# Nanobody substitutions against a DUF1499 domain-containing protein

The target is a DUF1499 domain-containing protein from Sporolactobacillaceae.

Target sequence: MSRNSGIQGVIDGKLAACPRTPNCVSSTHTDLNRYMAPIEYDGFTLEEAKKILVEVLGTLPKIEIKKNDGQYIYAEAKTFVFEFFNDVEFYFDEEEKVIHFRSASRLGFADLGTNKRRIQSVVARFYNRIDELKRKN

Starting nanobody, numbered sequentially rather than by an antibody scheme: EVQLVESGGGLVQPGRSLTLSCAASGFTLSFRTMGWYRQAPGKQRELVAAITRRYTTIADSVKGRFTISRDNAKNSIYLQMNSLRPEDTALYYCARIIGYSEDPPGIVWGQGTQVTVSS

Computed backbone of the complex, before any changes:
Amino acid sequence: MSRNSGIQGVIDGKLAACPRTPNCVSSTHTDLNRYMAPIEYDGFTLEEAKKILVEVLGTLPKIEIKKNDGQYIYAEAKTFVFEFFNDVEFYFDEEEKVIHFRSASRLGFADLGTNKRRIQSVVARFYNRIDELKRKN
Amino acid sequence: EVQLVESGGGLVQPGRSLTLSCAASGFTLSFRTMGWYRQAPGKQRELVAAITRRYTTIADSVKGRFTISRDNAKNSIYLQMNSLRPEDTALYYCARIIGYSEDPPGIVWGQGTQVTVSS
Repeated sequence: MSRNSGIQGVIDGKLAACPRTPNCVSSTHTDLNRYMAPIEYDGFTLEEAKKILVEVLGTLPKIEIKKNDGQYIYAEAKTFVFEFFNDVEFYFDEEEKVIHFRSASRLGFADLGTNKRRIQSVVARFYNRIDELKRKN
Repeated sequence: EVQLVESGGGLVQPGRSLTLSCAASGFTLSFRTMGWYRQAPGKQRELVAAITRRYTTIADSVKGRFTISRDNAKNSIYLQMNSLRPEDTALYYCARIIGYSEDPPGIVWGQGTQVTVSS
């Protein structure tokens, strides 16, 4: 049983596709059943969008940012049941003004929807924060 | 206010083509993730095509027959439907996709445009 990350990072401006297992969600996956739209950050710079995402991740339980480098952020997330790790990756596409993401369990069996719920929370909190910042202008 | 208006549907014979249009108002659809959904009688609404700035994704059931495109100048997306089959009969909707593709939160659904494929 591997406890090491199996992340591949960003290759040619893309995060790796999800395998067909139910324990992975991605904004870049071609299978519409596990597709989630990437996070839009129009109206903000890369630096601003990264700061917002870091802030958002800091509000979520059991998430630890492991890499924050250029257009890429990688975080580990622990489940509440057993200490299994999920790898959560974000890639900021400056041309599209979107944040692509991939969230996957290191173990190859069911995650009880945890990856999907976690990404849902990140998306919701990111947009709420953007809306707050636009109102202060 | 956000509005999406679908058009271009109709009654066509099998094997023919249609182009559906979706015009957005109240927001700029460029750089947004947009999709075409369809709902056949008695069935759940399903996503058949999605488009971002750089990517398109087409459902397996219509791959090779349907394409999605965007015209930012007209603030519109399109669905080109070729080689239409009776099973493509449905009410077609466009939508902005936020998060999950199956039922995007906060999306406004229009009335849709009916496509009927029949002899």

All structures and effects on binding described here are computed predictions, not measurements.

## Step 1: G99->A

G99->A, in CDR3, underperforms the starting design in silico. The glycine forms a backbone-to-backbone hydrogen bond with target A37, whereas the alanine variant cannot be placed reliably on the target. Even a methyl group may crowd this close approach or restrict the loop's shape. The starting sequence remains the working design.

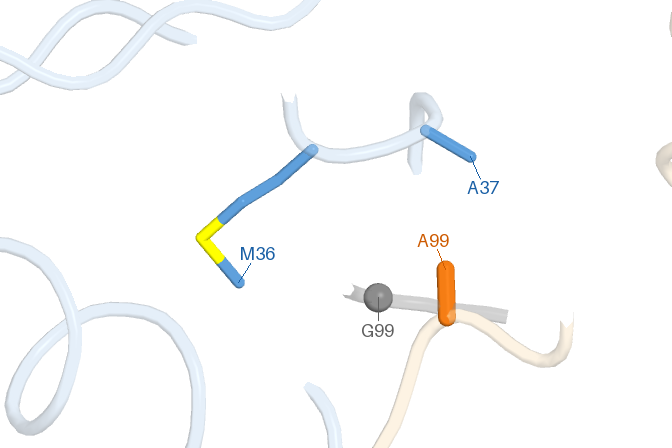
G99->A beside target M36 and A37, with the old side chain in gray, the new one in orange and target residues in blue. Throughout, dashed lines are the polar contacts of just the one model drawn; some don't hold up in repeat predictions, and the text doesn't count them.

## Step 2: R96->K

The CDR3 substitution R96->K is a predicted loss. Arginine forms a salt bridge with target E40, and with lysine the binding arrangement becomes uncertain. Both are positive, so the reach or hydrogen-bonding geometry of the guanidinium group probably matters as well as its charge. Arginine stays.

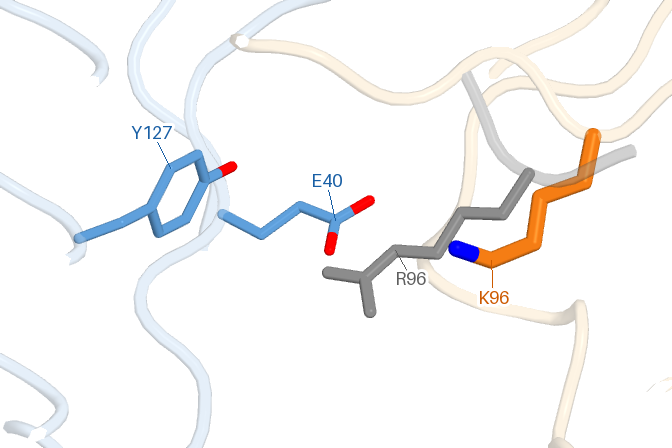
R96->K with target E40 and Y127.

## Step 3: Y55->H + I58->Y

Together, Y55->H + I58->Y in CDR2 outperform the working design in silico. Binder Y55 rests against target K14 and H100, while the smaller histidine only grazes target E96. At binder position 58, both isoleucine and tyrosine make marginal contact with target L32. Elsewhere, binder T33 gains a hydrogen bond to target E40, and binder R32 comes near the like-charged target K134.

These mixed changes do not clearly explain the gain, and neither substitution can be credited alone. Both are carried forward.

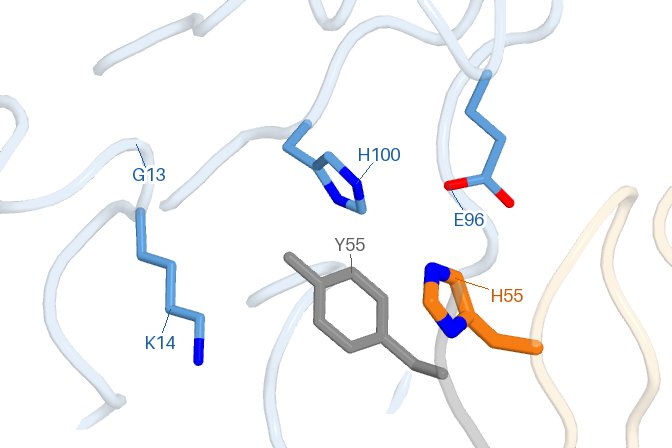
Y55->H with target G13, K14, E96 and H100.

## Step 4: F31->W + R32->K

With F31->W + R32->K in CDR1, the nanobody is expected to be a much weaker binder. In the working design, F31 lies against target D42, and binder R32 both contacts and forms a salt bridge with target E40. The variant has no dependable placement. The larger indole may fit poorly, or lysine may pair less well with the glutamate, but the effects cannot be separated. Neither substitution is kept.

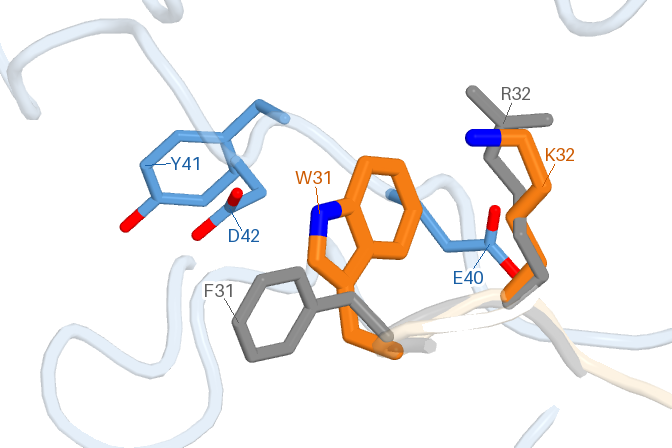
F31->W + R32->K laid onto the earlier design's pose, near target E40, Y41 and D42.

## Step 5: G99->A

Applied to the current working design, G99->A is computed to be strongly unfavorable. The CDR3 glycine still shares a backbone hydrogen bond with target A37, and alanine again leaves the complex poorly defined. The CDR2 changes apparently do nothing to relax the constraint here, and glycine is retained.

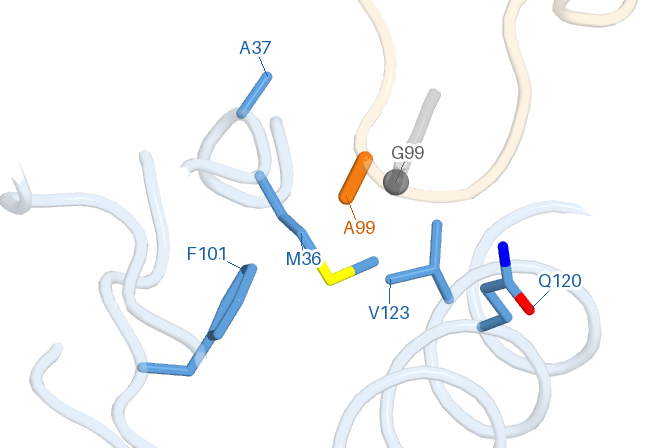
G99->A among target M36, A37, F101, Q120 and V123.

## Step 6: T52->S + G99->P

A large predicted loss follows T52->S + G99->P, in CDR2 and CDR3 respectively. Beforehand, binder T52 contacts target P38 and hydrogen-bonds to target E96, while binder G99 pairs with the backbone of target A37. Afterward, no trustworthy binding arrangement emerges.

Proline restricts the backbone and lacks an amide hydrogen. Given the alanine results at position 99, it is the likelier cause, although this step does not isolate it. The pair is dropped.

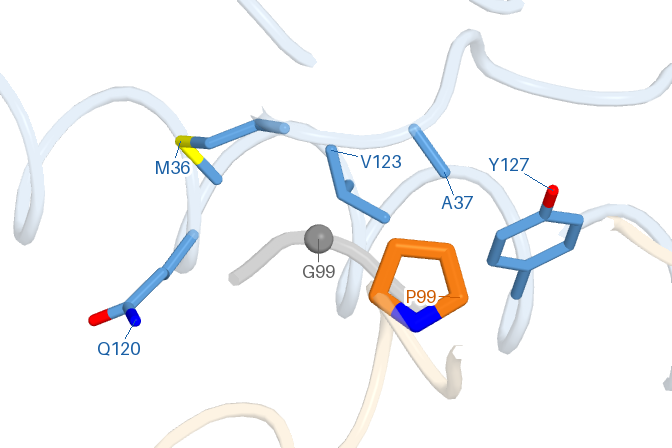
G99->P with target M36, A37, Q120, V123 and Y127.

## Step 7: R32->E

R32->E, in CDR1, is predicted to destabilize the complex severely. The arginine forms a salt bridge with target E40 but also sits near target K134, and the glutamate variant cannot be positioned with confidence. Reversing the charge probably turns attraction to target E40 into repulsion, outweighing any benefit near the lysine. The working design keeps R32.

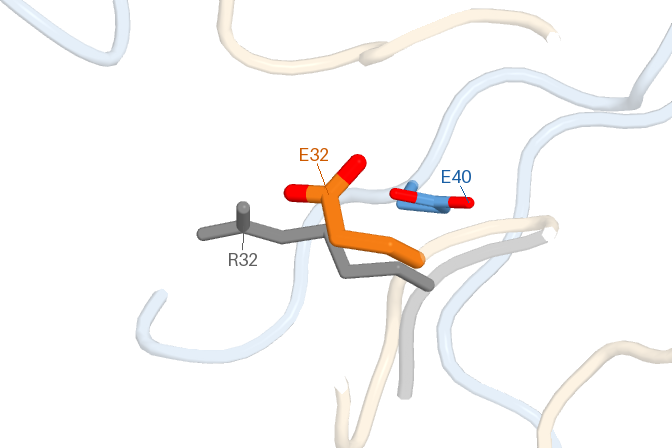
R32->E laid onto the earlier design's pose, beside target E40.

## Step 8: T57->A

T57->A, in CDR2, gives a predicted gain. Threonine contacts target L32, whereas alanine nestles against target T30, L32 and Y35. Removing the branched side chain may let CDR2 settle closer to this target loop.

Consistent with that, binder A50 now meets target Y35 and binder H55 meets target T28. In CDR1, F31 gains contact with target E96, and R32 is no longer close to target K134. Target E40 loses its packing with binder R32 and a hydrogen bond from binder T33. Alanine joins the working design.

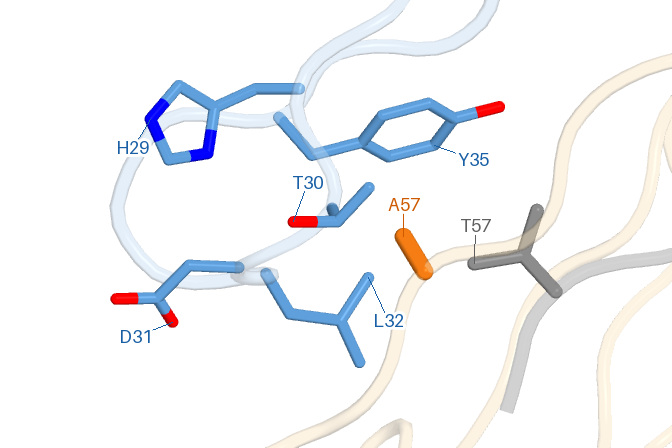
T57->A with target H29, T30, D31, L32 and Y35.

## Step 9: R53->T

The CDR2 substitution R53->T is computed to be favorable. Arginine lies along target E95 and E96, forming a salt bridge with the former and a hydrogen bond to its backbone. Threonine keeps only the contact with target E96.

The lost interactions do not explain an improvement. One possibility is that holding a long, flexible side chain against this loop costs more than its salt bridge returns. Threonine is carried forward.

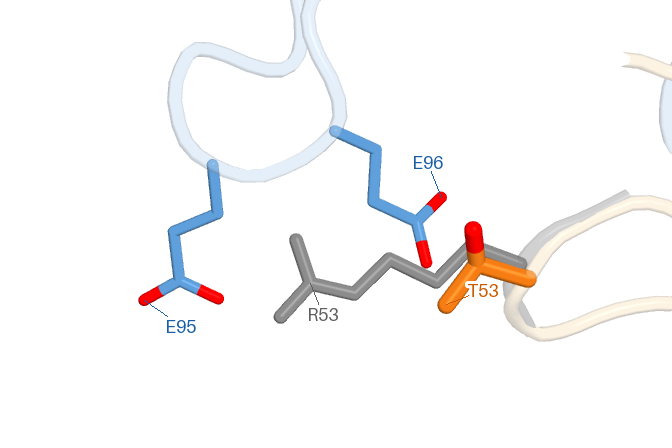
R53->T beside target E95 and E96.

## Step 10: T56->A

T56->A, in CDR2, performs about as well as the working design in silico. Either residue only brushes target H29 and T30, which suggests that the side chain contributes little. Binder R32 loses a salt bridge with target D42 at no evident cost. The substitution is not adopted.

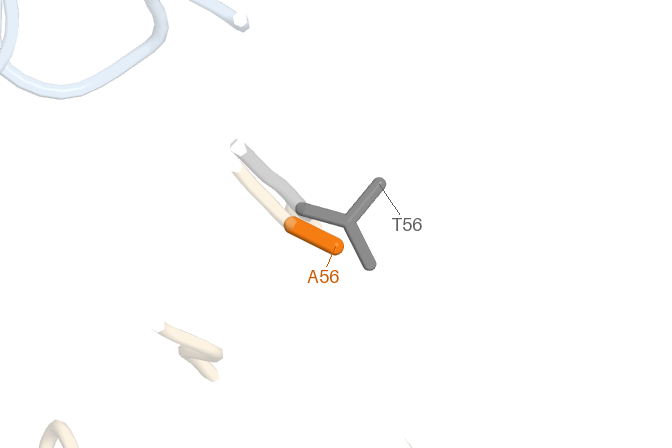
T56->A, with no target residue near enough to be drawn.

## Step 11: Y58->S + I97->P

Combining Y58->S + I97->P, in CDR2 and CDR3, is expected to give a far weaker binder. By now, binder Y58 makes backbone-to-backbone hydrogen bonds with target T30 and L32, and binder I97 sits against target A37. The variant's position on the target is unresolved.

Serine could in principle keep those backbone bonds, while proline may distort CDR3 between R96 and G99, but either substitution could be responsible. Both are discarded.

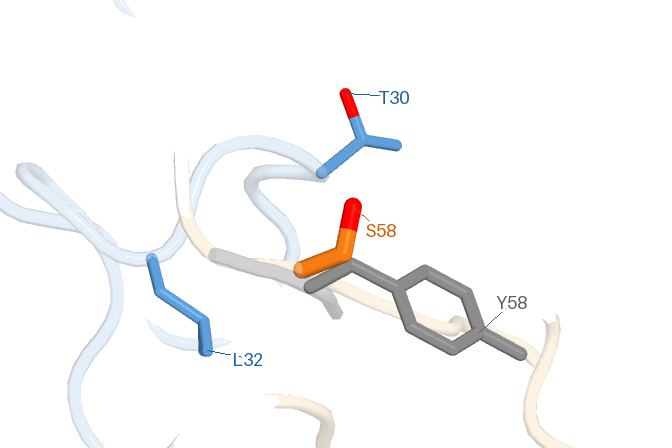
Y58->S with target T30 and L32.

## Step 12: G99->M

In CDR3, G99->M underperforms in silico by a wide margin. Glycine makes only light contact with target M36, A37 and V123 in this working design. Methionine engages target M36 and A37 more fully, and binder Y100 gains contacts with target A124 and Y127.

However, binder I97 loses target A37, binder I98 loses target Y127, and the salt bridge from binder R32 to target E40 disappears. The added bulk seems to make its own contacts by displacing more useful ones. Glycine stays.

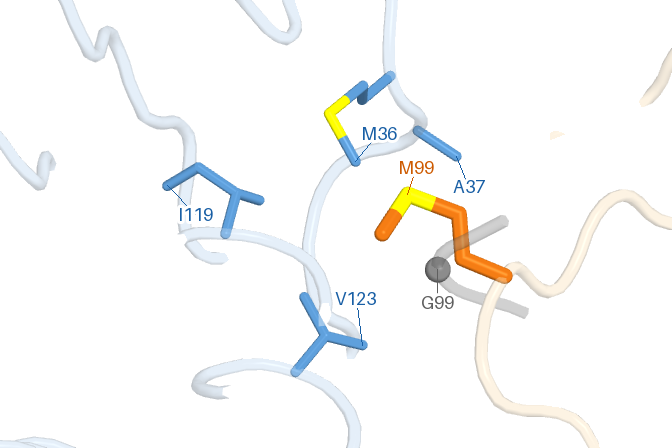
G99->M among target M36, A37, I119 and V123.

## Step 13: T52->S + Y100->T

T52->S + Y100->T, in CDR2 and CDR3, is predicted to stabilize the complex. Serine preserves the contact that threonine makes with target P38. Binder Y100 leans on target Q120, whereas T100 contacts both target M36 and Q120 and hydrogen-bonds to the latter through its own backbone.

A smaller residue may let CDR3 approach the target helix more closely, though the benefit cannot be assigned to position 100 alone. The tolerance of serine here also supports proline as the main problem in step 6. Both substitutions enter the working design.

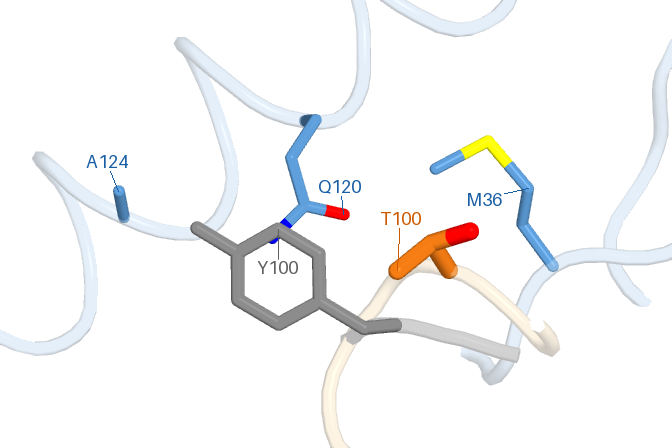
Y100->T with target M36, Q120 and A124.

## Step 14: A50->V + Y58->V

The CDR2 pair A50->V + Y58->V is computed to be unfavorable. Binder A50 contacts target Y35, and valine there also reaches target L32. At binder position 58, however, the backbone hydrogen bonds with target T30 and L32 give way to glancing contact. Binder F31 also loses target D42 and K97, and binder T33 loses its backbone hydrogen bond to target E40.

Either valine might shift the nanobody enough to loosen CDR1 as well. Neither is retained.

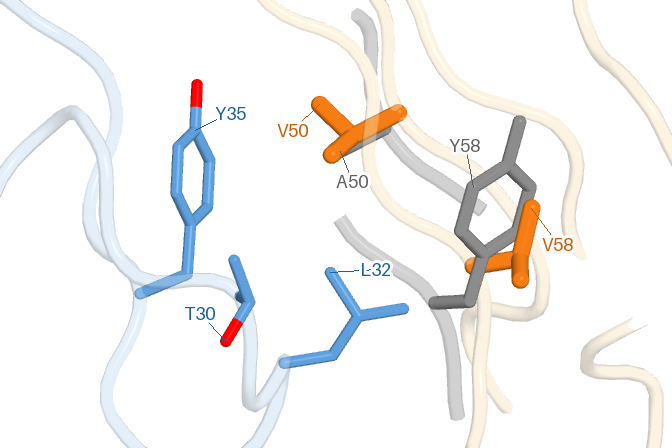
A50->V + Y58->V with target T30, L32 and Y35.

## Step 15: T56->A

On the updated working design, T56->A leaves predicted binding essentially unchanged. This CDR2 position again just skims target H29 and T30 with either side chain, as expected of a peripheral residue. Threonine remains.

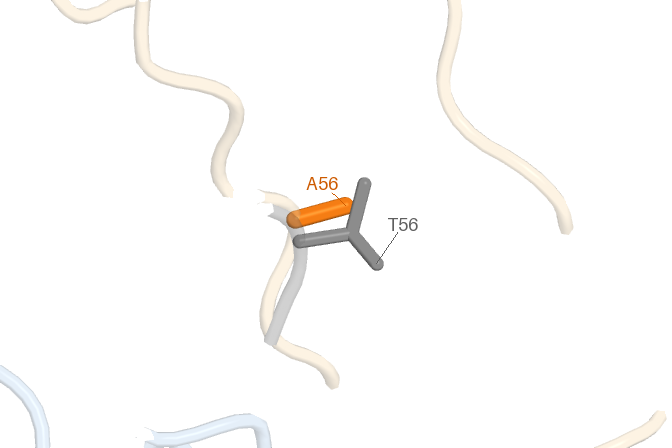
T56->A, with no target residue within drawing range.

## Step 16: P104->Q

P104->Q, in CDR3, is computed to be neutral. Neither residue makes a persistent contact with the target, and the loop does not appear to need proline's rigidity here. The working design is unchanged.

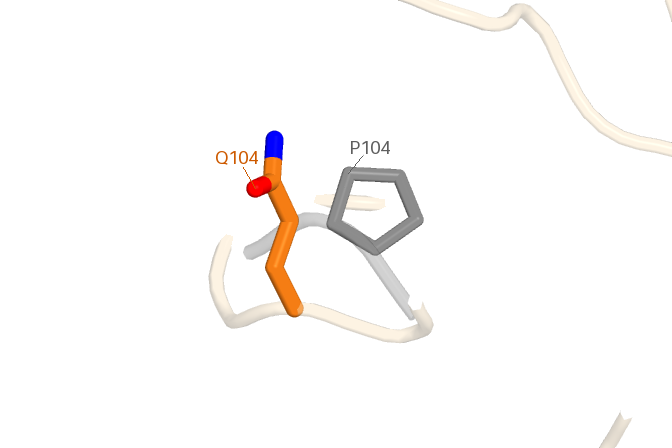
P104->Q, with no target residue close enough to show.

## Step 17: T56->A + P104->Q

T56->A + P104->Q roughly matches the working design in silico. Binder position 56 stays at the fringe of target H29 and T30, and position 104 still has no lasting partner on the target. The two individually neutral substitutions show no sign of cooperating and are left out.

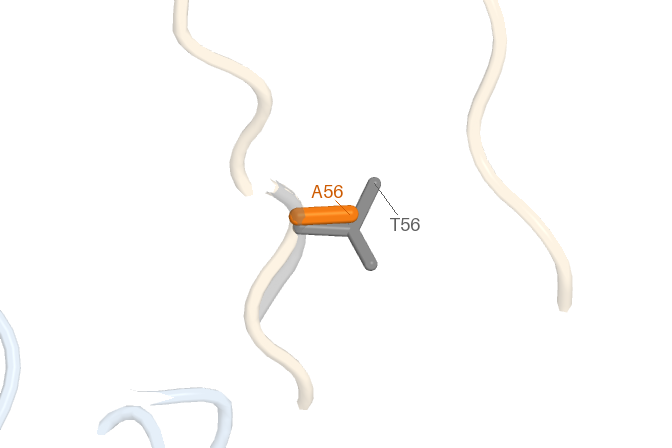
T56->A from the paired substitution, with no target residue near enough to appear.

## The final design

The best design is the one from step 13, which carries T52->S + R53->T + Y55->H + T57->A + I58->Y + Y100->T. It is expected to be a much stronger binder than the starting nanobody, and its interface is predicted with confidence.

Final sequence: EVQLVESGGGLVQPGRSLTLSCAASGFTLSFRTMGWYRQAPGKQRELVAAISTRHTAYADSVKGRFTISRDNAKNSIYLQMNSLRPEDTALYYCARIIGTSEDPPGIVWGQGTQVTVSS

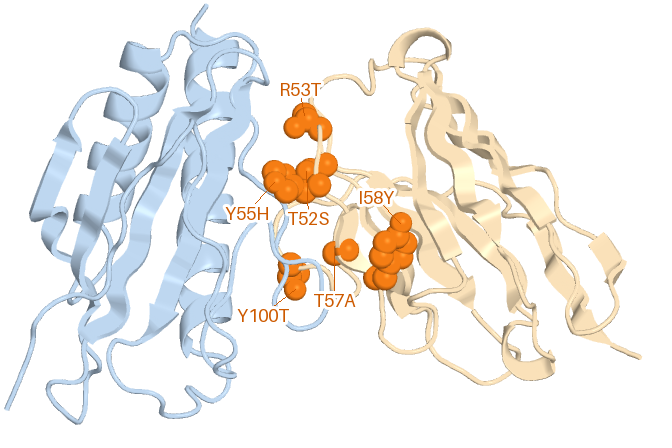
The whole final complex, with the target in pale blue, the binder in pale orange and side chains that differ from the start as orange spheres.

## What this target wants from a binder

The predictions favor arginine at binder positions 32 and 96, where both pair with target E40 and R32 also reaches target D42. Binder R54 forms salt bridges with target D93 and E96, although no step tests it. Not every acidic residue needs a positive partner, since threonine is preferred at binder position 53 despite giving up target E95.

Compact side chains are favored where the binder meets the target loop from T28 to P38. The clearest cases are binder A57, against target T30, L32 and Y35, and binder G99, whose backbone pairs with target A37. Binder S52 with T100, and H55 with Y58, are supported only as pairs, with Y58 and T100 supplying backbone hydrogen bonds. Nonpolar contacts surround these: binder L47 on target L32, A50 on target Y35, I97 on target A37, I98 on target Y127, and F31 against target D42, E96 and K97.

In the binder, the predictions argue against enlarging G99, reversing the charge of R32 or replacing R96 with lysine. They also disfavor the combinations F31->W + R32->K, Y58->S + I97->P and A50->V + Y58->V, while the substitutions tried at positions 56 and 104 make little difference. Overall, they favor a close backbone fit with the salt bridges to target E40 intact over extra contacts won by added bulk.